# Nanobody design against a Sulfobacillus sulfur carrier protein

The target was the sulfur carrier subunit of molybdopterin synthase from Sulfobacillus.

Target sequence: MSIMVLFFSFAADRMNARQKLYDLDGTMTVKEFFEKFLVKPLGDPFDAWLFSVNQEWVDGDAQLHDGDEVAVVPPVSGG

Starting nanobody (VHH): QVQLVESGGGLVQAGGSLRLSCAASGSTSSIKVTGWYRQAPGKQRELVAAITSDGGTFYADSVKGRFTLSRDNAKNTVYLQMNSLKPEDTAVYYCNVYRGSNYWGQGTQVTVSS

The site on the target included a loop running from Gln55 through Trp57 to Asp59, the hydrophobic strand residues Phe8, Leu50 and Val73, and a C-terminal stretch containing Pro74, Pro75 and Val76.

All structures and binding changes were computed, not measured experimentally. Each variant was built on and compared with the baseline, the best design up to that point. Numbering is sequential along each chain and follows no antibody scheme.

## Around the target's Trp57 loop

N102S shortened the binder's CDR3 Asn102, which lay against target Glu56 and Trp57 and hydrogen-bonded to the Trp57 backbone. Predicted affinity fell sharply. No reliable binding mode emerged, possibly because serine was too short to reach that backbone.

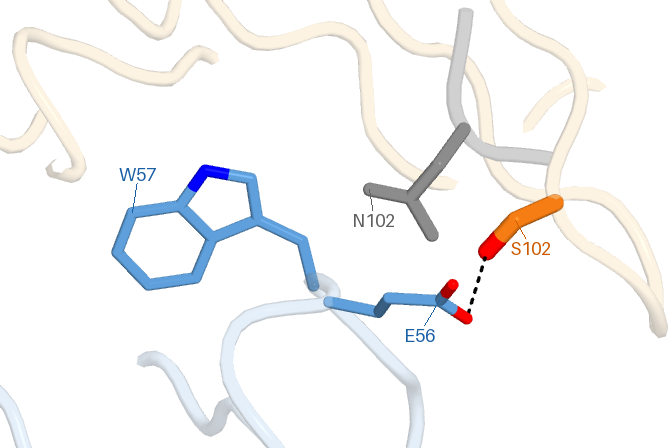
N102S beside target Glu56 and Trp57, with the old side chain in gray, the new one in orange and target residues in blue. Each close-up shows one of several predicted models, with close polar atoms joined by dashes; only those that persist from model to model count as bonds in the text.

K32T replaced the CDR1 lysine that formed a salt bridge with target Asp59. The mutation was predicted to be neutral and was not kept. Thr32 made no lasting contact, which suggested that the salt bridge had contributed little overall.

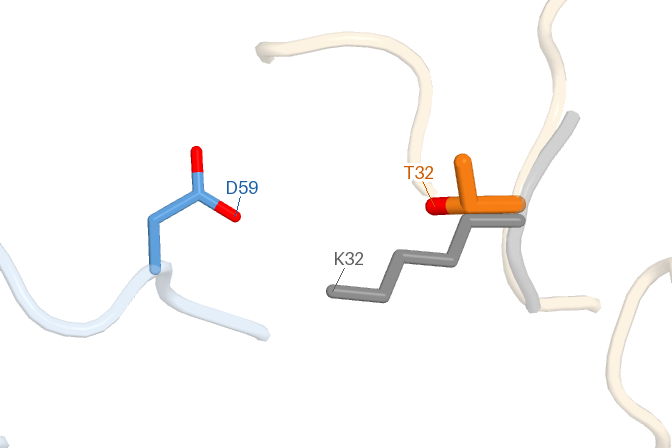
K32T with target Asp59.

N102G removed the binder side chain that met target Glu56 and Trp57 altogether. It was expected to reduce affinity greatly, and the complex could not be modelled with confidence. Together with the serine result, this pointed to a need for asparagine's reach and hydrogen-bonding amide.

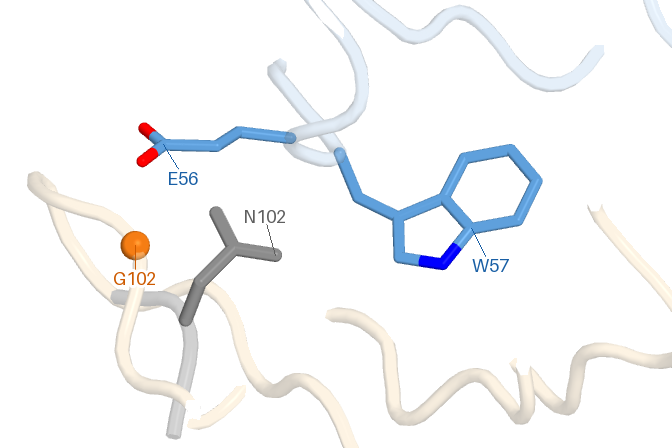
N102G with target Glu56 and Trp57.

K32A + T52M + D54S changed the lysine paired with target Asp59, a CDR2 threonine resting on target Leu50 and Pro75, and a CDR2 aspartate with no consistent partner. The combination was predicted to be strongly deleterious. The nanobody's placement became uncertain. Methionine may have crowded the interface, but no mutation could be singled out.

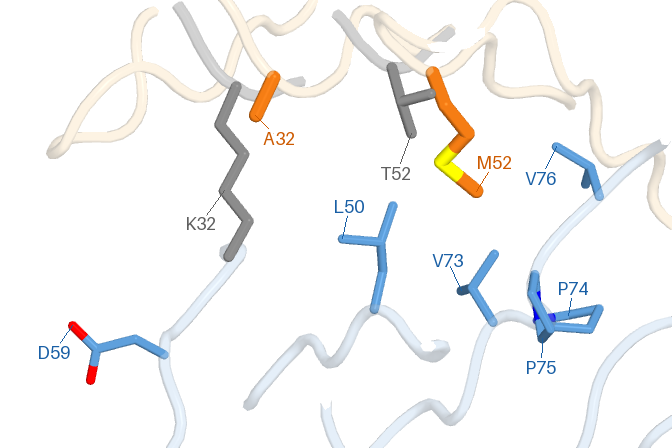
T52M and K32A with target Leu50, Asp59 and Val73 through Val76.

Y98T replaced CDR3 Tyr98, which lay along target Trp57, Val58 and Asp59 and hydrogen-bonded to both the backbone and side chain of Asp59. Predicted affinity dropped steeply. There was no dependable bound structure, probably because a short, branched side chain could not span this loop.

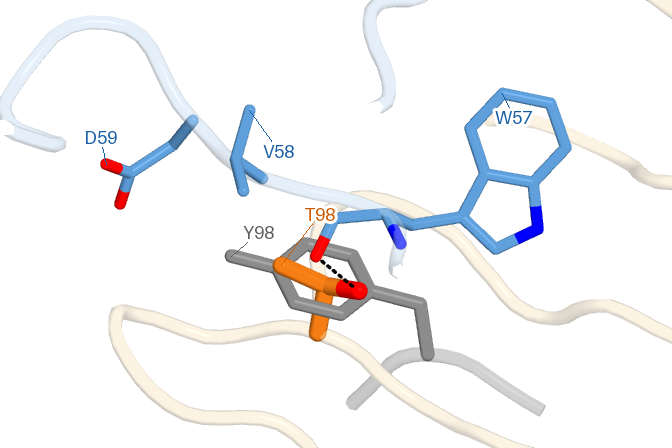
Y98T with target Trp57, Val58 and Asp59.

## CDR2 and the target's C-terminal stretch

V33I + T57V + N102S altered binder Val33, which touched target Leu50 and Trp57, binder Thr57, which shared a backbone hydrogen bond with target Val76, and binder Asn102 at the target's Trp57 loop. A large loss of affinity was predicted, with no well-defined complex. N102S had been similarly damaging alone, so the variant said little about the other two mutations.

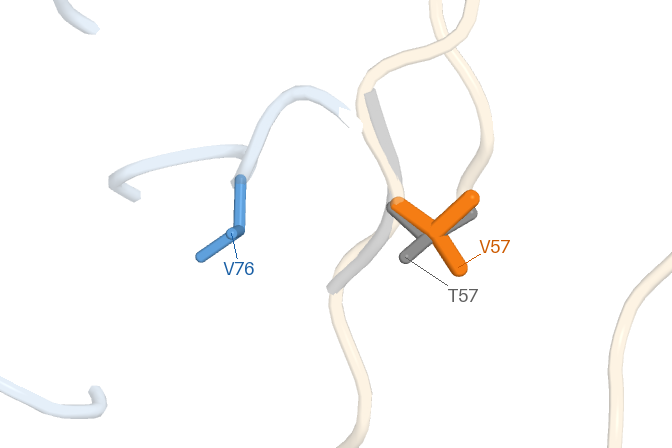
T57V near target Val76, with the variant laid onto the earlier design's pose.

T57D put a negative charge on the CDR2 residue whose backbone paired with target Val76. It was predicted to be deleterious, though less so than the preceding variant, and the binding mode was uncertain. A backbone bond requires no particular side chain, but the branched threonine may have favored the extended shape that supported it.

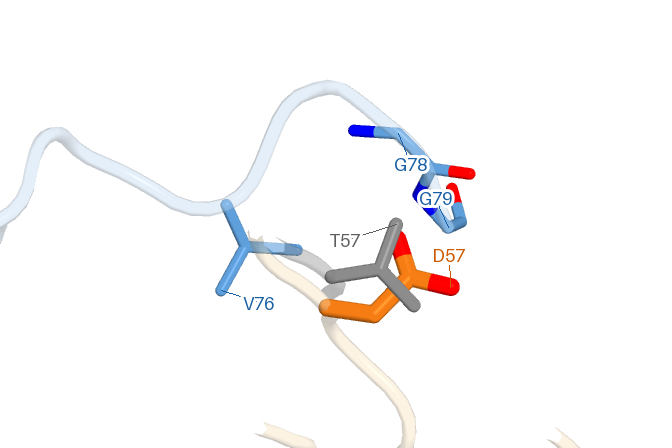
T57D with target Val76, Gly78 and Gly79.

G55T added a side chain to a CDR2 glycine that only grazed target Val76 and Gly78. Predicted affinity was essentially unchanged, and the starting design remained the baseline. Thr55 found no stable partner, consistent with a position at the edge of the interface.

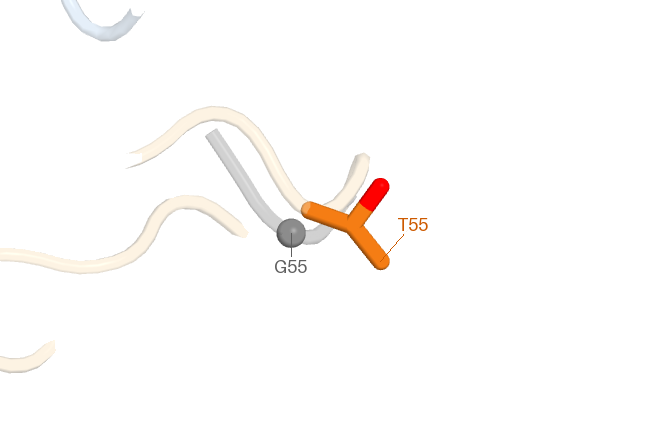
G55T, with no target residue close enough to draw.

## Side chains near target Trp57 and Asp59

Y98F removed the hydroxyl from binder Tyr98, the residue hydrogen-bonded to target Asp59. The change was predicted to be neutral and was not carried forward. Phe98 lost the hydrogen bonds but still covered target Trp57, Val58 and Asp59, so the ring's packing seemed to be tyrosine's main contribution.

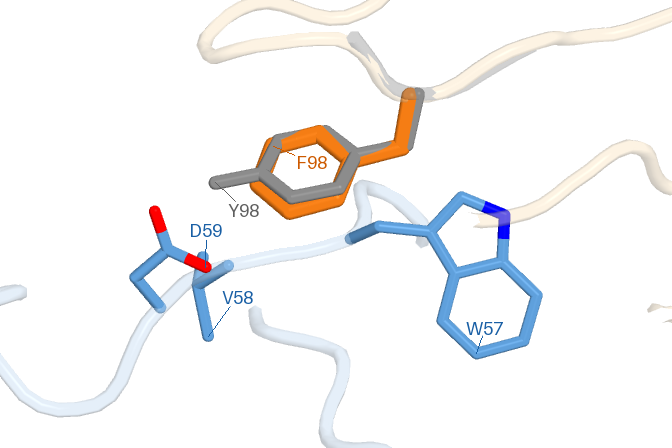
Y98F with target Trp57, Val58 and Asp59.

V33A trimmed the CDR1 valine seated against target Leu50 and Trp57. It was expected to reduce affinity severely. No convincing complex was obtained, and alanine probably left a gap beside these hydrophobic side chains.

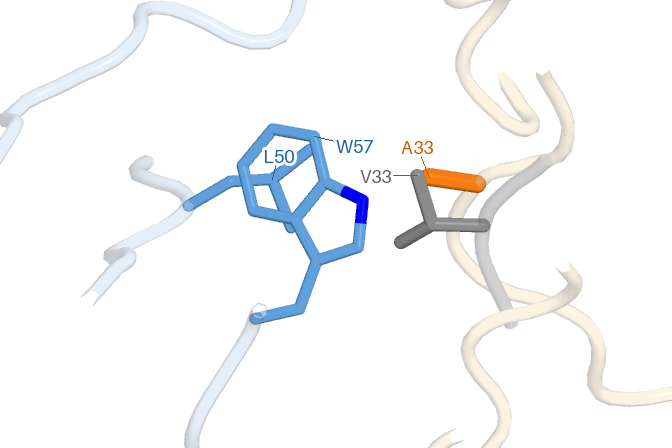
V33A with target Leu50 and Trp57.

G56R + Y98K + R99A changed a CDR2 glycine that brushed target Pro75, Val76 and Ser77, the tyrosine lying along target Trp57 to Asp59, and a CDR3 arginine without a regular contact. Predicted affinity rose, and this variant became the baseline.

Binder Arg56 lay against target Pro75 and Val76 and hydrogen-bonded to the backbone of target Ala48. Binder Lys98 kept the packing against target Trp57 and Val58 and formed a salt bridge with Asp59, while binder Lys32 lost its own. Framework Arg45 also gained a hydrogen bond to target Gln55. Both new long side chains offered a nonpolar stem and a charged tip, which plausibly suited these mixed surfaces, although the gain could not be assigned to any one mutation.

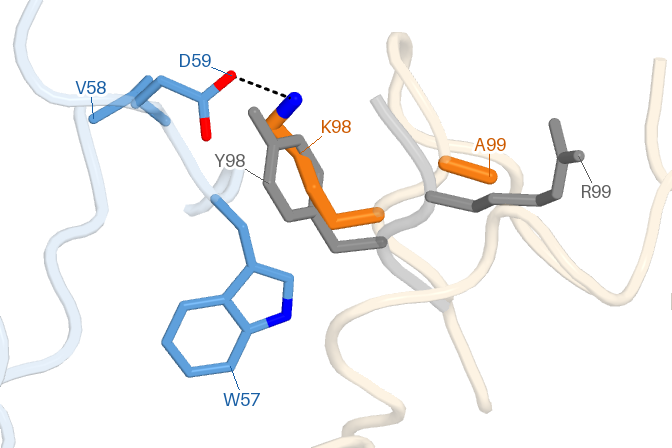
Y98K and R99A with target Trp57, Val58 and Asp59.

## The CDR1 and CDR2 loops

S30G removed the side chain of a CDR1 serine that had no persistent contact with the target. Predicted affinity held level, and the baseline was unchanged. Gly30 did not engage the target either, suggesting that this position mattered little.

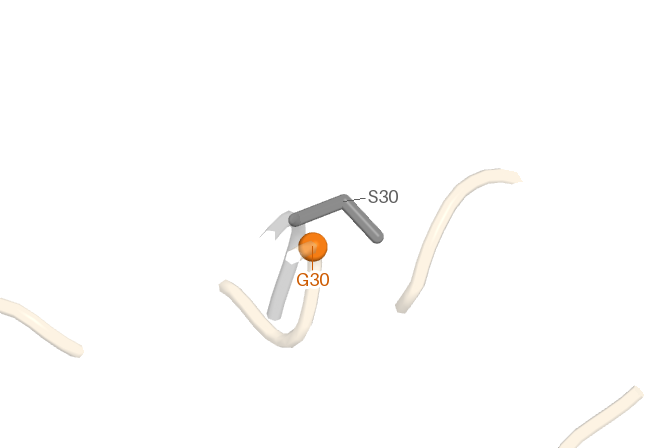
S30G, with no target residue near enough to show.

R56W put a bulky aromatic group in place of the binder arginine that contacted target Ala48, Pro75 and Val76. The mutation was predicted to be highly deleterious, and the nanobody could not be placed reliably. A rigid, uncharged indole probably could not follow arginine's path to the Ala48 backbone.

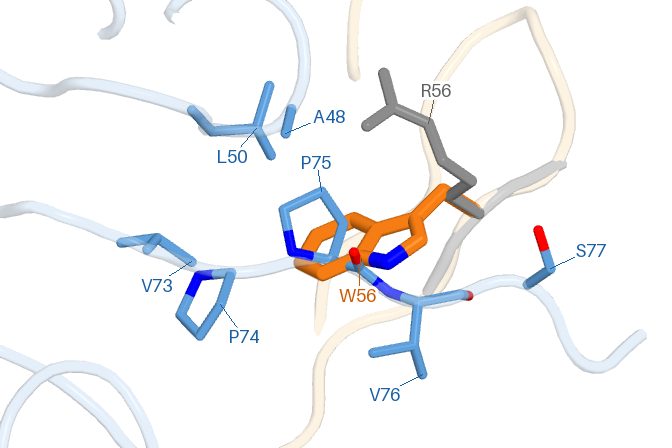
R56W laid onto the earlier design's pose, with target Ala48, Leu50 and Val73 through Ser77.

K32T was tried again, now that binder Lys32 had no steady partner on the target. This time it was expected to enhance affinity, and it joined the baseline. Thr32 made no lasting contact, and the hydrogen bond from binder Arg56 to target Ala48 disappeared, so the contacts did not explain the gain. The mutation's effect evidently depended on the surrounding sequence.

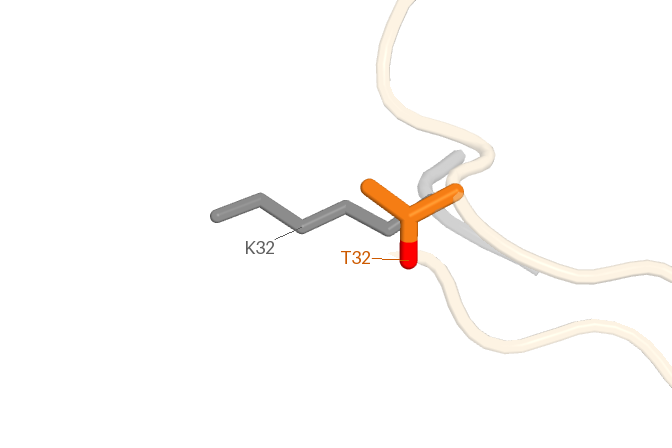
K32T, with no target residue within drawing range.

T52V exchanged a hydroxyl for a methyl group on the CDR2 residue touching target Leu50 and Pro75. It was predicted to be beneficial and was carried forward. Val52 kept both contacts, and the bond from binder Arg56 to target Ala48 returned. Valine has nearly the same shape as threonine and likely suited this nonpolar patch because it buried no polar group.

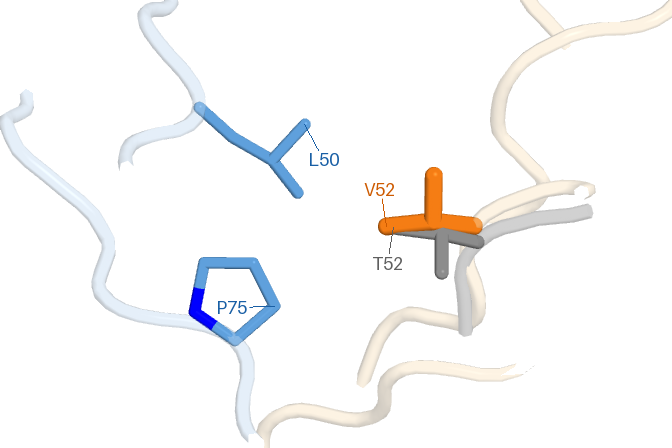
T52V with target Leu50 and Pro75.

## Target Asp59 and the hydrophobic strands

K98L replaced the binder lysine that lay against target Trp57 and Val58 and paired with Asp59. Predicted affinity fell markedly. Leu98 retained the packing but lost the salt bridge. Since uncharged tyrosine and phenylalanine had been tolerated in the starting design, the position seemed to need a side chain that reached Asp59, with either a broad ring or a positive charge.

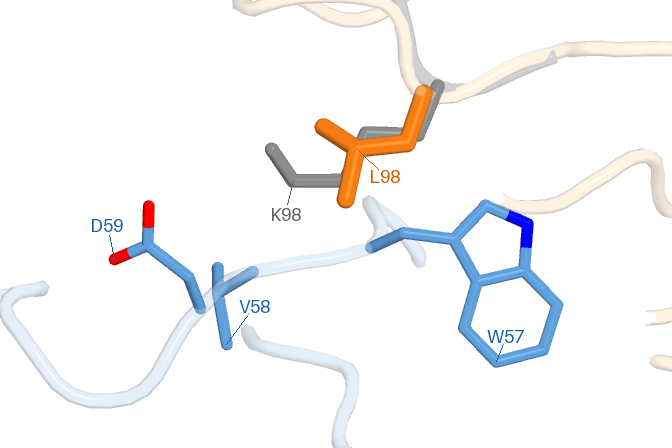
K98L with target Trp57, Val58 and Asp59.

V33L + G35Q + F58L changed binder Val33 next to target Leu50 and Trp57, binder Gly35 in glancing contact with Trp57, and binder Phe58 on target Phe8, Val73 and Pro74. The set was expected to reduce affinity drastically and gave no trustworthy bound arrangement. Crowding around target Trp57 and loss of the aromatic ring were both possible causes, but their effects could not be separated.

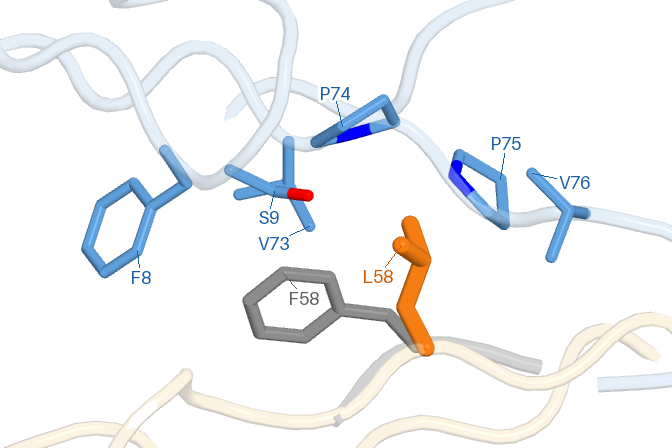
F58L laid onto the earlier design's pose, with target Phe8, Ser9 and Val73 through Val76.

F58M alone swapped the CDR2 ring covering target Phe8, Val73 and Pro74 for a flexible chain. It was predicted to be strongly deleterious. Met58 still touched Phe8 and Val73 but not Pro74, and binder Arg56 lost its bond to target Ala48. The patch apparently favored a flat, rigid ring over hydrophobicity alone.

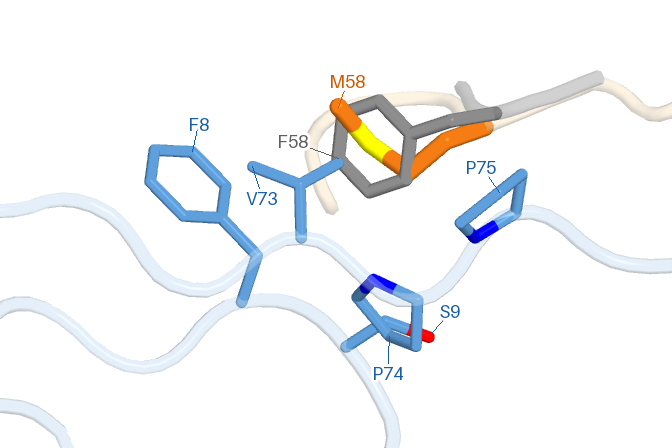
F58M with target Phe8, Ser9, Val73, Pro74 and Pro75.

## The whole interface

The best design carried K32T + T52V + G56R + Y98K + R99A. Its predicted affinity was far above that of the starting nanobody, and its interface was modelled with confidence.

Final sequence: QVQLVESGGGLVQAGGSLRLSCAASGSTSSITVTGWYRQAPGKQRELVAAIVSDGRTFYADSVKGRFTLSRDNAKNTVYLQMNSLKPEDTAVYYCNVKAGSNYWGQGTQVTVSS

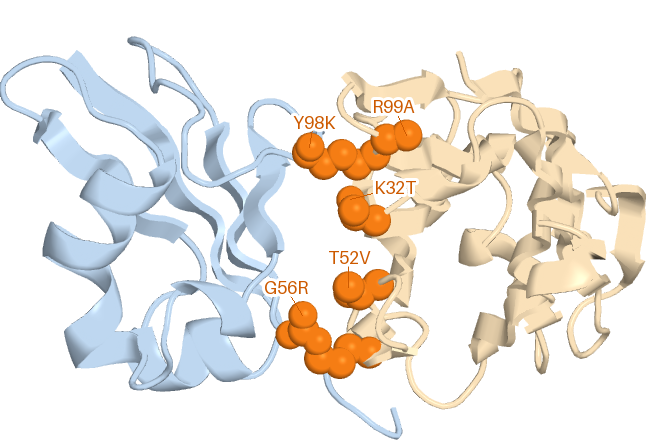
The final complex, with the target in pale blue, the binder in pale orange and side chains that differ from the start as orange spheres.

The predictions favored a binder that surrounded target Trp57, using Val33, Tyr37, Leu47 and Ala50 for packing and Asn96 and Asn102 for hydrogen bonds. Along the same target loop, the best design paired binder Lys98 with Asp59 and binder Arg45 with Gln55. With Lys98 present, threonine was preferred to lysine at binder position 32.

Against the target's strands and C-terminal stretch, the favored binder had a compact nonpolar Val52, a long, flexible Arg56, a Thr57 whose backbone paired with target Val76, and an aromatic Phe58. The predictions argued against shrinking binder Val33 or Asn102, and against tryptophan at 56, aspartate at 57, methionine at 58, and threonine or leucine at 98.